Substitutions in a nanobody against a bacterial peroxiredoxin

The target was a protein from Acetobacteraceae annotated as a peroxiredoxin. The site addressed by the binder, a 123-residue nanobody, comprised two helical stretches and nearby loops.

Target sequence: MEKHLFLSLSDDSWQRAHYAFVVAAGALSIGRSVTLFAGGQSVKALAKDWSGLSGYIPDAELALKKVAGFKELRDAVIDLGGELMACQAGVAMTDLLPEMLEREVSIRGVVTFLEKSQNHQIFSL

Starting nanobody: DVQLVESGGGLVQPGGSLRLSCAASGRTSGVILLGWFRQAPGKEREFIGAISLKRQTTYYALSEKGRFTISRDNSKNTLYLQMNSLRPEDTAVYYCAATPRAGLNLPEKYGYWGQGTLVTVSS

Here is the predicted structure of the unmutated complex.
């Protein structure tokens, strides 16, 4: 029996967001469902242009090191049926308009995330 | 339900090329991945690769580096597997499969399968 993985992000760290997508894509690849909730400044990780994240590393640099790119990993999460939620309050706190988010991202309140994750562990990164 | 029919298998010499087709029909809503698997005699089904329906991204097993290419013809609702530089160990029944859920390389997560098409690589 596979367990649904619930992930939460809260700051603007590029490194934490990148690794959250590593974990999410990996879980989806082995058949686990995944829901990721980006709160606060971490909504920027769900934007079409994520270069505003603190510690940003361009995907071209990662490719030189044979490390999976940020976009590649996030696209895999989307392709494999992962659920990406941007916190409504987080979107309001940033300069992001809803159309700046990846099309597949839903804008939800934290209560929705808490309801869906009931009786499951939440892993904060 | 989704129906999948493979074609294009046959006998080919080592070093040769072959293109397999998978015609998909029926109710494809909800499918997230179309994949290719193969099964050699006495072995378990092995993941070759898949294409996502949302973004048309291709994913390949590491063991298939550079010899096999997956593509999709949206107008004909057809999935392709182009196989180059074929070797005797590529001899297998090749299957097309579809899934509505997570599990990229897990056969048990694919709910719809074709009948398979035999590829024999021999001198």
């Amino acid at each position: 029996m596979e367990k649904h993985l619930f992930l939460s992000l809260s700051d603007d760290s590029w490194q934490r967001a990148h690794y959250a997508f590593v974990v999410a894509a990996g879980a989806l690849s082995i058949g686990r469902s995944v829901t990721l909730f980006a709160g606060g400044q971490s909504v920027k990780a769900l934007a079409k242009d994520w270069s505003g994240l603190s510690g940003y590393i361009p995907d071209a640099e990662l490719a030189l090191k044979k490390v999976a790119g940020f976009k590649e990993l996030r696209d895999a999460v989307i392709d494999l049926g992962g659920e990406l939620m941007a916190c409504q309050a987080g979107v309001a706190m940033t300069d992001l308009l809803p159309e700046m988010l990846e099309r597949e991202v839903s804008i939800r309140g934290v209560v929705t995330f808490l309801e869906k994750s009931q009786n499951h562990q939440i892993f904060s990164l | 339900d989704v129906q999948l029919v493979e074609s294009g298998g046959g006998l080919v010499q080592p070093g040769g090329s072959l293109r397999l087709s998978c015609a998909a029909s029926g109710r494809t809503s909800g499918v997230i991945l179309l994949g290719w698997f193969r099964q050699a005699p006495g072995k378990e089904r092995e993941f070759i690769g898949a294409i996502s329906l949302k973004r048309q991204t291709t994913y390949y097993a590491l063991s298939e580096k550079g010899r096999f290419t997956i593509s999709r013809d949206n107008s004909k609702n057809t999935l392709y597997l182009q196989m180059n530089s074929l070797r005797p160990e590529d001899t297998a029944v090749y299957y097309c499969a579809a899934t509505p859920r997570a599990g990229l390389n897990l056969p048990e997560k694919y709910g719809y399968w074709g009948q398979g098409t035999l590829v024999t690589v021999s001198s």

Numbering runs sequentially along each chain, with no antibody scheme. All structures and effects on binding were computed, and none was tested experimentally. Each variant was compared with its parent, the best design up to that point.

The first variant carried S52G in CDR2, where the serine had rested against the target's Asp79 and hydrogen-bonded to it. The substitution greatly enhanced predicted affinity and was carried forward. Glycine hardly reached Asp79, but the backbone of binder Lys54 now bonded to that residue, and both Lys54 and its neighbor Arg55 met target Ile78. Removing the side chain probably let the loop settle closer to the helix.

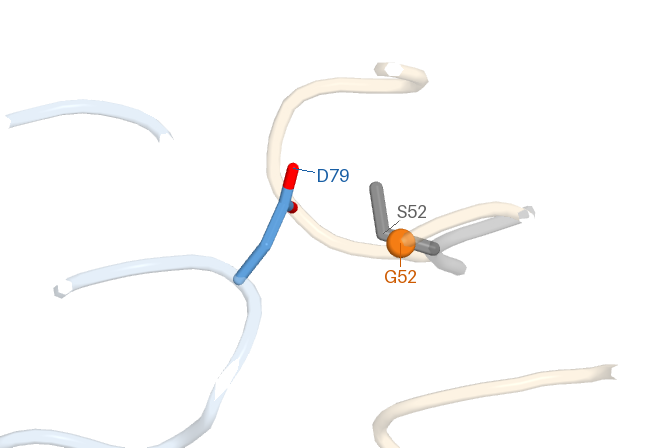
S52G beside target Asp79, with the old side chain in gray, the new residue in orange and the target in blue. These views use one predicted model apiece and draw its polar contacts as dashes; the text goes by what most predictions agree on, which may be fewer bonds.

In CDR3, K109R replaced a lysine that formed a salt bridge with target Glu2. This variant roughly matched the parent in modeled binding, and lysine stayed. Arginine exchanged the bridge for packing and a hydrogen bond at the backbone of target Gly31, apparently an even trade.

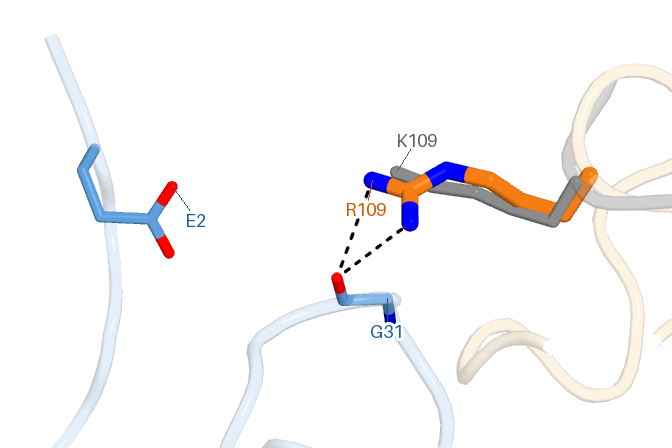
K109R with target Glu2 and Gly31.

L104S changed a CDR3 leucine that lay against target Leu80 and shared a backbone hydrogen bond with target Ser29. The predicted outcome was a large loss of binding. Serine only grazed the surface, the backbone bond disappeared, and binder Ile32 also lost touch with Leu80. A small polar group seemed unable to hold this hydrophobic cluster together.

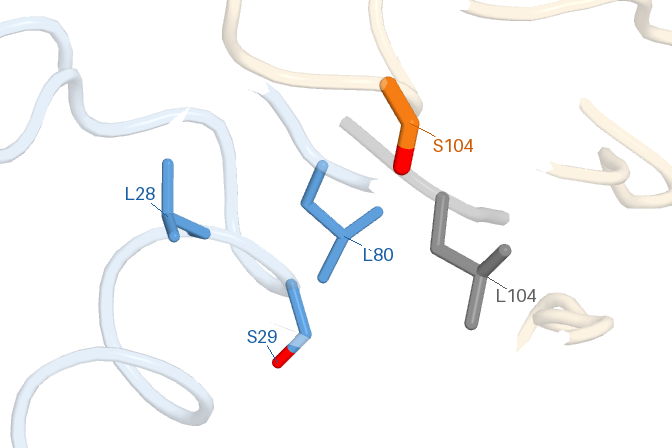
L104S with target Leu28, Ser29 and Leu80.

T57S removed a methyl group from a CDR2 threonine that hydrogen-bonded to target Asp79. The modeled interaction benefited, and this variant became the parent. Ser57 bonded to Asp79 through its backbone, perhaps because an unbranched residue let the main chain turn toward the carboxylate.

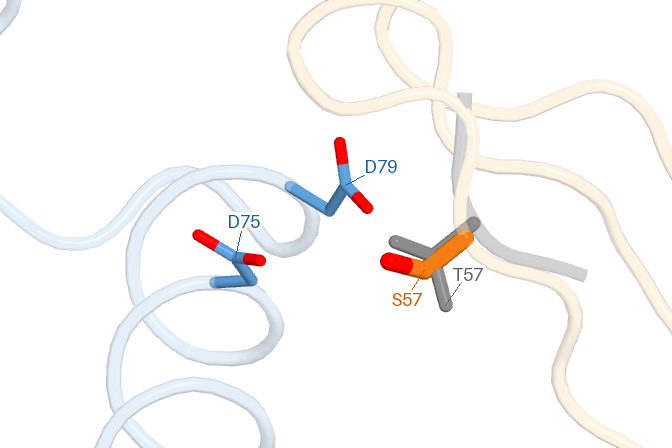
T57S with target Asp75 and Asp79.

Nearby, Y59I replaced a tyrosine that packed against target Ala76 and Asp79 and hydrogen-bonded to the latter. With isoleucine in place, the target was predicted to be engaged far worse than by the parent. Ile59 touched target Leu80 instead, and new hydrogen bonds from binder Gln56 and Ser57 did not compensate. The ring's reach and its hydroxyl were probably both missed.

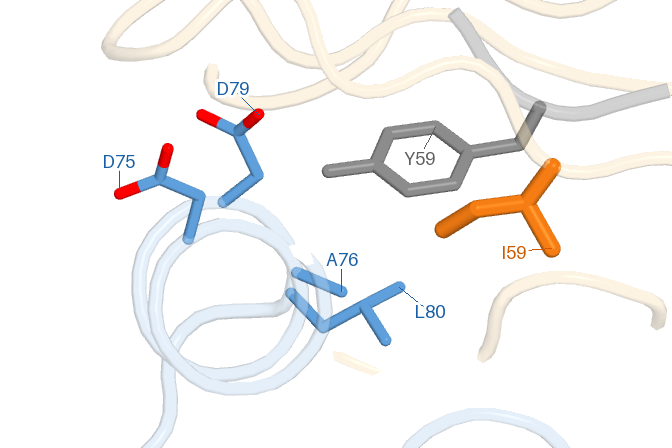
Y59I with target Asp75, Ala76, Asp79 and Leu80.

Y59R exchanged the same tyrosine, with its hold on target Ala76 and Asp79, for a positively charged residue. The substitution sharply reduced predicted affinity. Arginine merely brushed target Ser29 and Ala76 and formed no salt bridge with Asp79. Complementary charge, it appeared, could not stand in for a well-seated aromatic ring.

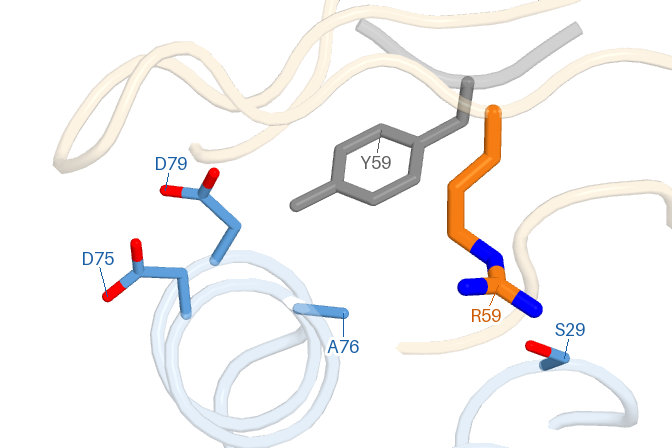
Y59R with target Ser29, Asp75, Ala76 and Asp79.

G103R added a long side chain to a CDR3 glycine whose backbone bonded to that of target Leu28. The variant fell far short of the parent in computed binding. Arginine touched target Gly31, but the backbone bonds to Leu28 and Ser29 were lost, and binder Leu106 left target Ile30. The added bulk likely displaced this stretch of the loop.

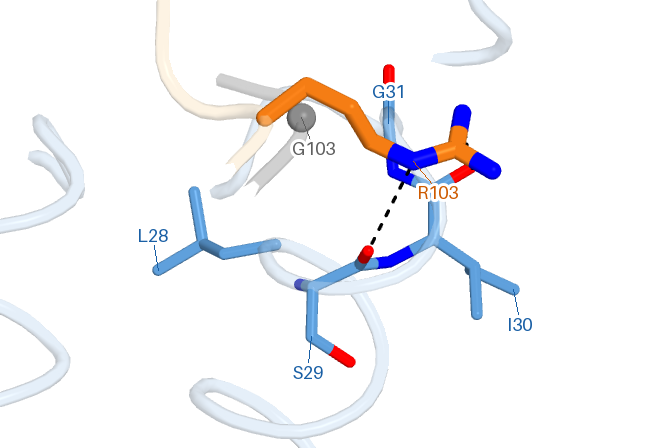
G103R with target Leu28, Ser29, Ile30 and Gly31.

L104V shortened the leucine that contacted target Ser29 and Leu80. The result was a steep loss of predicted binding. Valine still touched both, but the backbone bond to Ser29 was gone, and binder Tyr59 let go of target Asp79. Together with the serine variant, this suggested that leucine's length and shape mattered as well as its hydrophobicity.

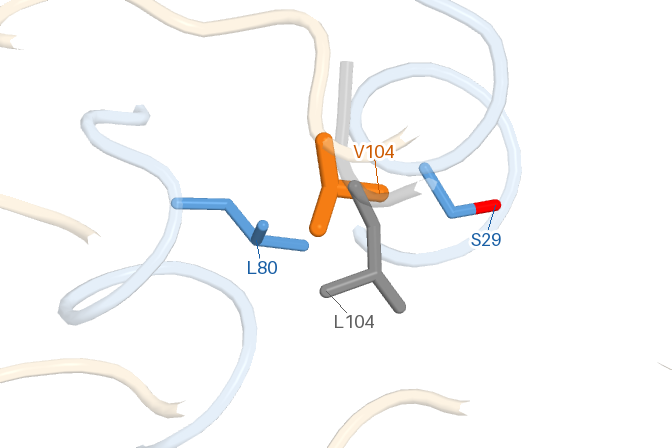
L104V with target Ser29 and Leu80.

A102Y enlarged a CDR3 alanine nestled against target Leu28 and Gly31. The modeled interaction suffered badly. Tyrosine kept those partners and added target Arg32, Ser33 and Gly81, so the contacts alone did not explain the result. The ring may have been too large to fit without strain.

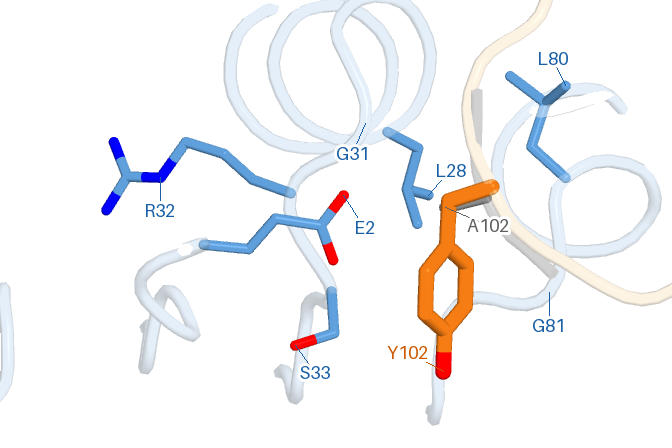
A102Y with target residues including Leu28, Gly31, Arg32, Ser33 and Gly81.

R55S removed a CDR2 arginine that lay along target Ile78 and Asp79 and formed salt bridges with target Asp75, Glu102 and Glu104. With serine there, predicted engagement was far poorer than the parent's. The model gave no reliable placement, leaving the new contacts unknown. A short, neutral residue presumably could not span the acidic patch.

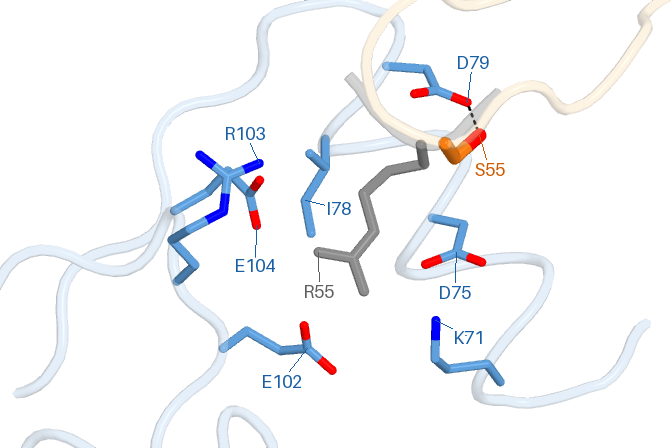
R55S with target residues including Asp75, Ile78, Asp79, Glu102 and Glu104.

In CDR1, I32E replaced an isoleucine that leaned on target Leu80. The substitution greatly lowered computed affinity. Glutamate hydrogen-bonded to the backbone of target Gly81 but gave up the packing. A carboxylate is costly to strip of water and probably made a poor neighbor for leucine.

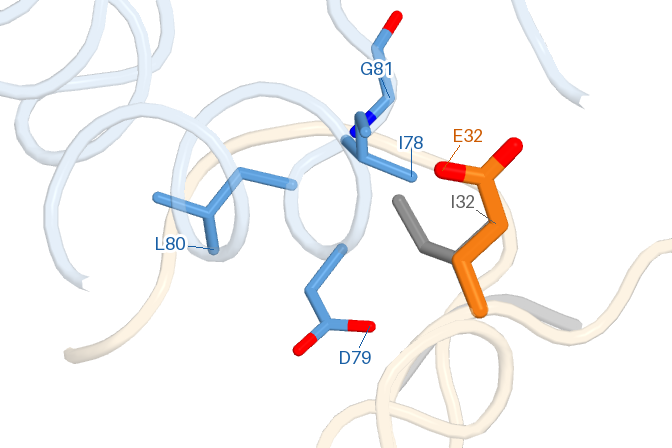
I32E with target Ile78, Asp79, Leu80 and Gly81.

A102P changed the alanine that touched target Leu28 and Gly31. This variant outperformed the parent in predicted binding and took its place. Proline retained both contacts and reached target Arg32. Its compact ring plausibly filled the available space while stiffening the loop.

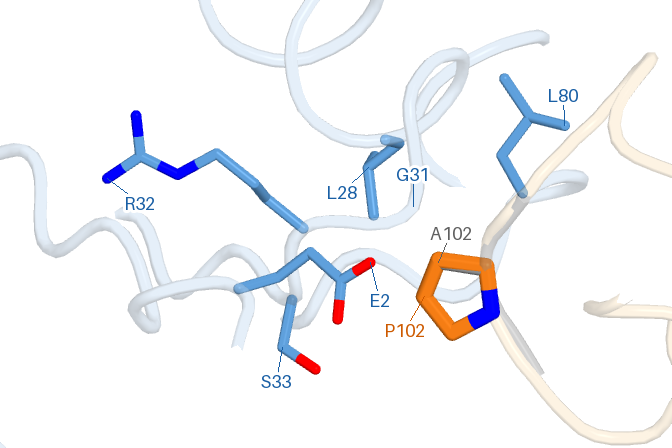
A102P with target residues including Leu28, Gly31 and Arg32.

N105L replaced a CDR3 asparagine that only skimmed target Ser29. The computed outcome was no real change in binding, so asparagine remained. Leucine gained packing and a backbone hydrogen bond with Ser29, while binder Pro102 lost contact with target Arg32. These changes may have canceled out.

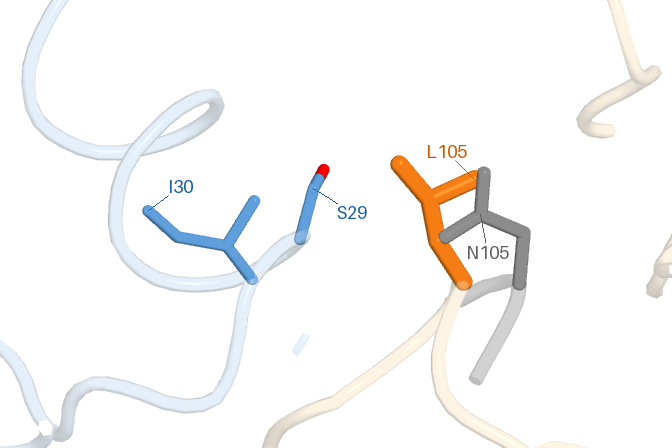
N105L with target Ser29 and Ile30.

R55Y put an aromatic ring in place of the arginine that bridged to target Asp75, Glu102 and Glu104. The predicted interaction suffered heavily. Tyrosine packed broadly across the patch and hydrogen-bonded to Glu102, and binder Lys54 picked up a salt bridge to Glu104. That this was not enough pointed to a need for positive charge at position 55 itself.

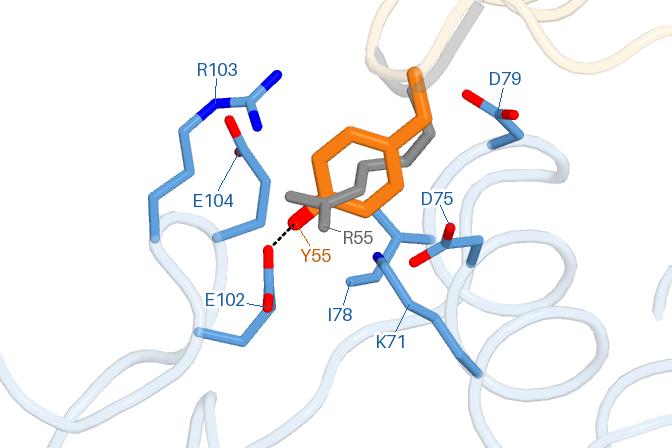
R55Y with target residues including Asp75, Glu102, Arg103 and Glu104.

P102G removed the proline ring that sat against target Leu28, Gly31 and Arg32. With glycine in place, the target was engaged less well in the model than by the parent. Only glancing contacts with target Leu28 and Leu80 were left at this position. Lost packing and a looser backbone were the likely costs.

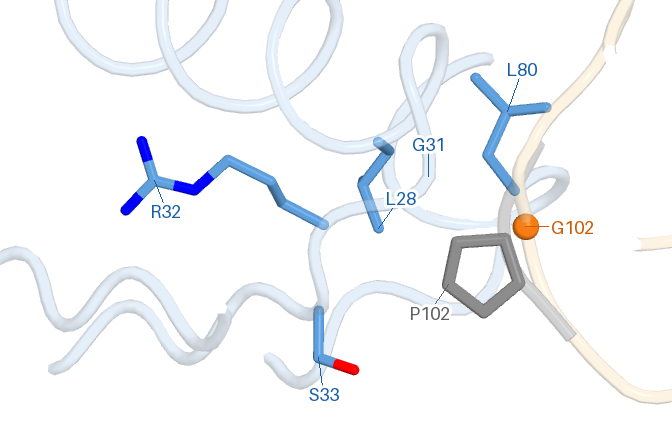
P102G with target Leu28, Gly31, Arg32, Ser33 and Leu80.

G52A added a methyl group to the CDR2 glycine that scarcely contacted target Asp79. The substitution strongly reduced predicted affinity. Alanine packed against Asp79, but binder Lys54 lost its backbone bond to that residue and its contact with target Ile78. Like the original serine, it seemed to prop the loop away from the helix.

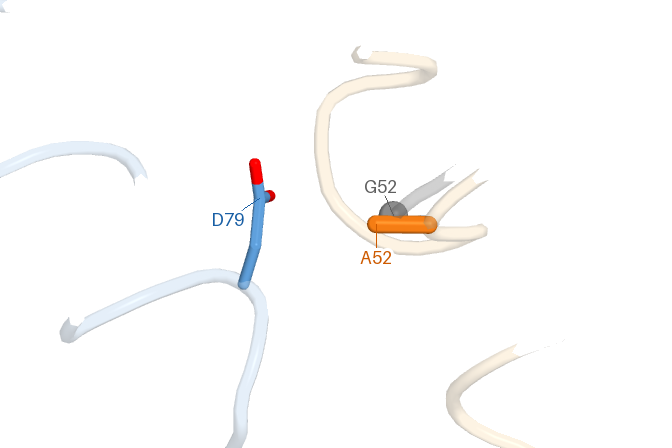
G52A with target Asp79.

Q56G stripped the side chain from a CDR2 glutamine in marginal contact with target Asp79. The variant was about level with the parent in modeled binding and was not kept. Glycine made equally little contact, suggesting that the side chain had contributed little.

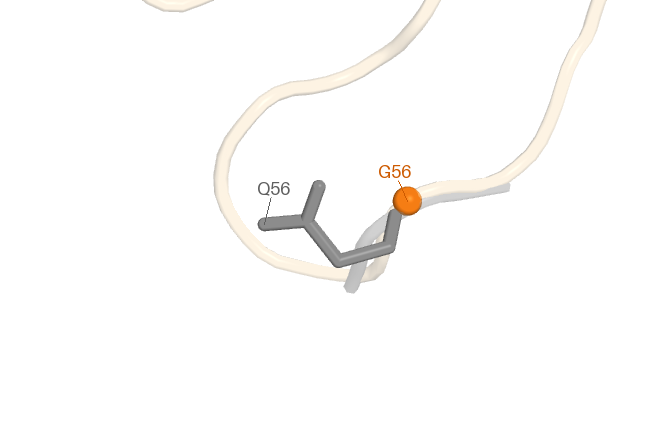
Q56G, with no target residue near enough to be drawn.

The best design overall was S52G+T57S+A102P. It was predicted to bind far better than the starting nanobody, and its interface was modeled with confidence.

Final sequence: DVQLVESGGGLVQPGGSLRLSCAASGRTSGVILLGWFRQAPGKEREFIGAIGLKRQSTYYALSEKGRFTISRDNSKNTLYLQMNSLRPEDTAVYYCAATPRPGLNLPEKYGYWGQGTLVTVSS

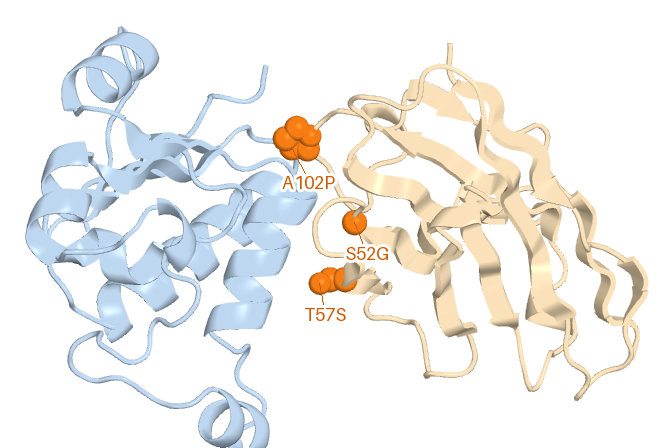
The final complex, with the target in pale blue, the binder in pale orange and S52G+T57S+A102P as orange spheres.

The predictions favored a binder whose CDR2 fitted closely around target Asp79, with backbone hydrogen bonds from Lys54, Arg55 and Ser57 and a further bond from Tyr59. That arrangement did best with glycine at 52, serine rather than threonine at 57 and tyrosine at 59. Arginine was preferred at 55, where it paired with target Asp75, Glu102 and Glu104.

Elsewhere, the models favored hydrophobic cover for target Leu80, supplied by binder Ile32, Leu104 and the untested Leu33. In CDR3 they preferred a compact proline at 102, glycine at 103 and leucine at 104, with the backbone bonded to target Leu28 and Ser29. Binder positions 56, 105 and 109 each tolerated the one substitution tried. The predictions argued against even small side chains at 52, bulk at 102 or 103, a shorter residue at 104, an acid at 32, and losing either the charge at 55 or the tyrosine at 59.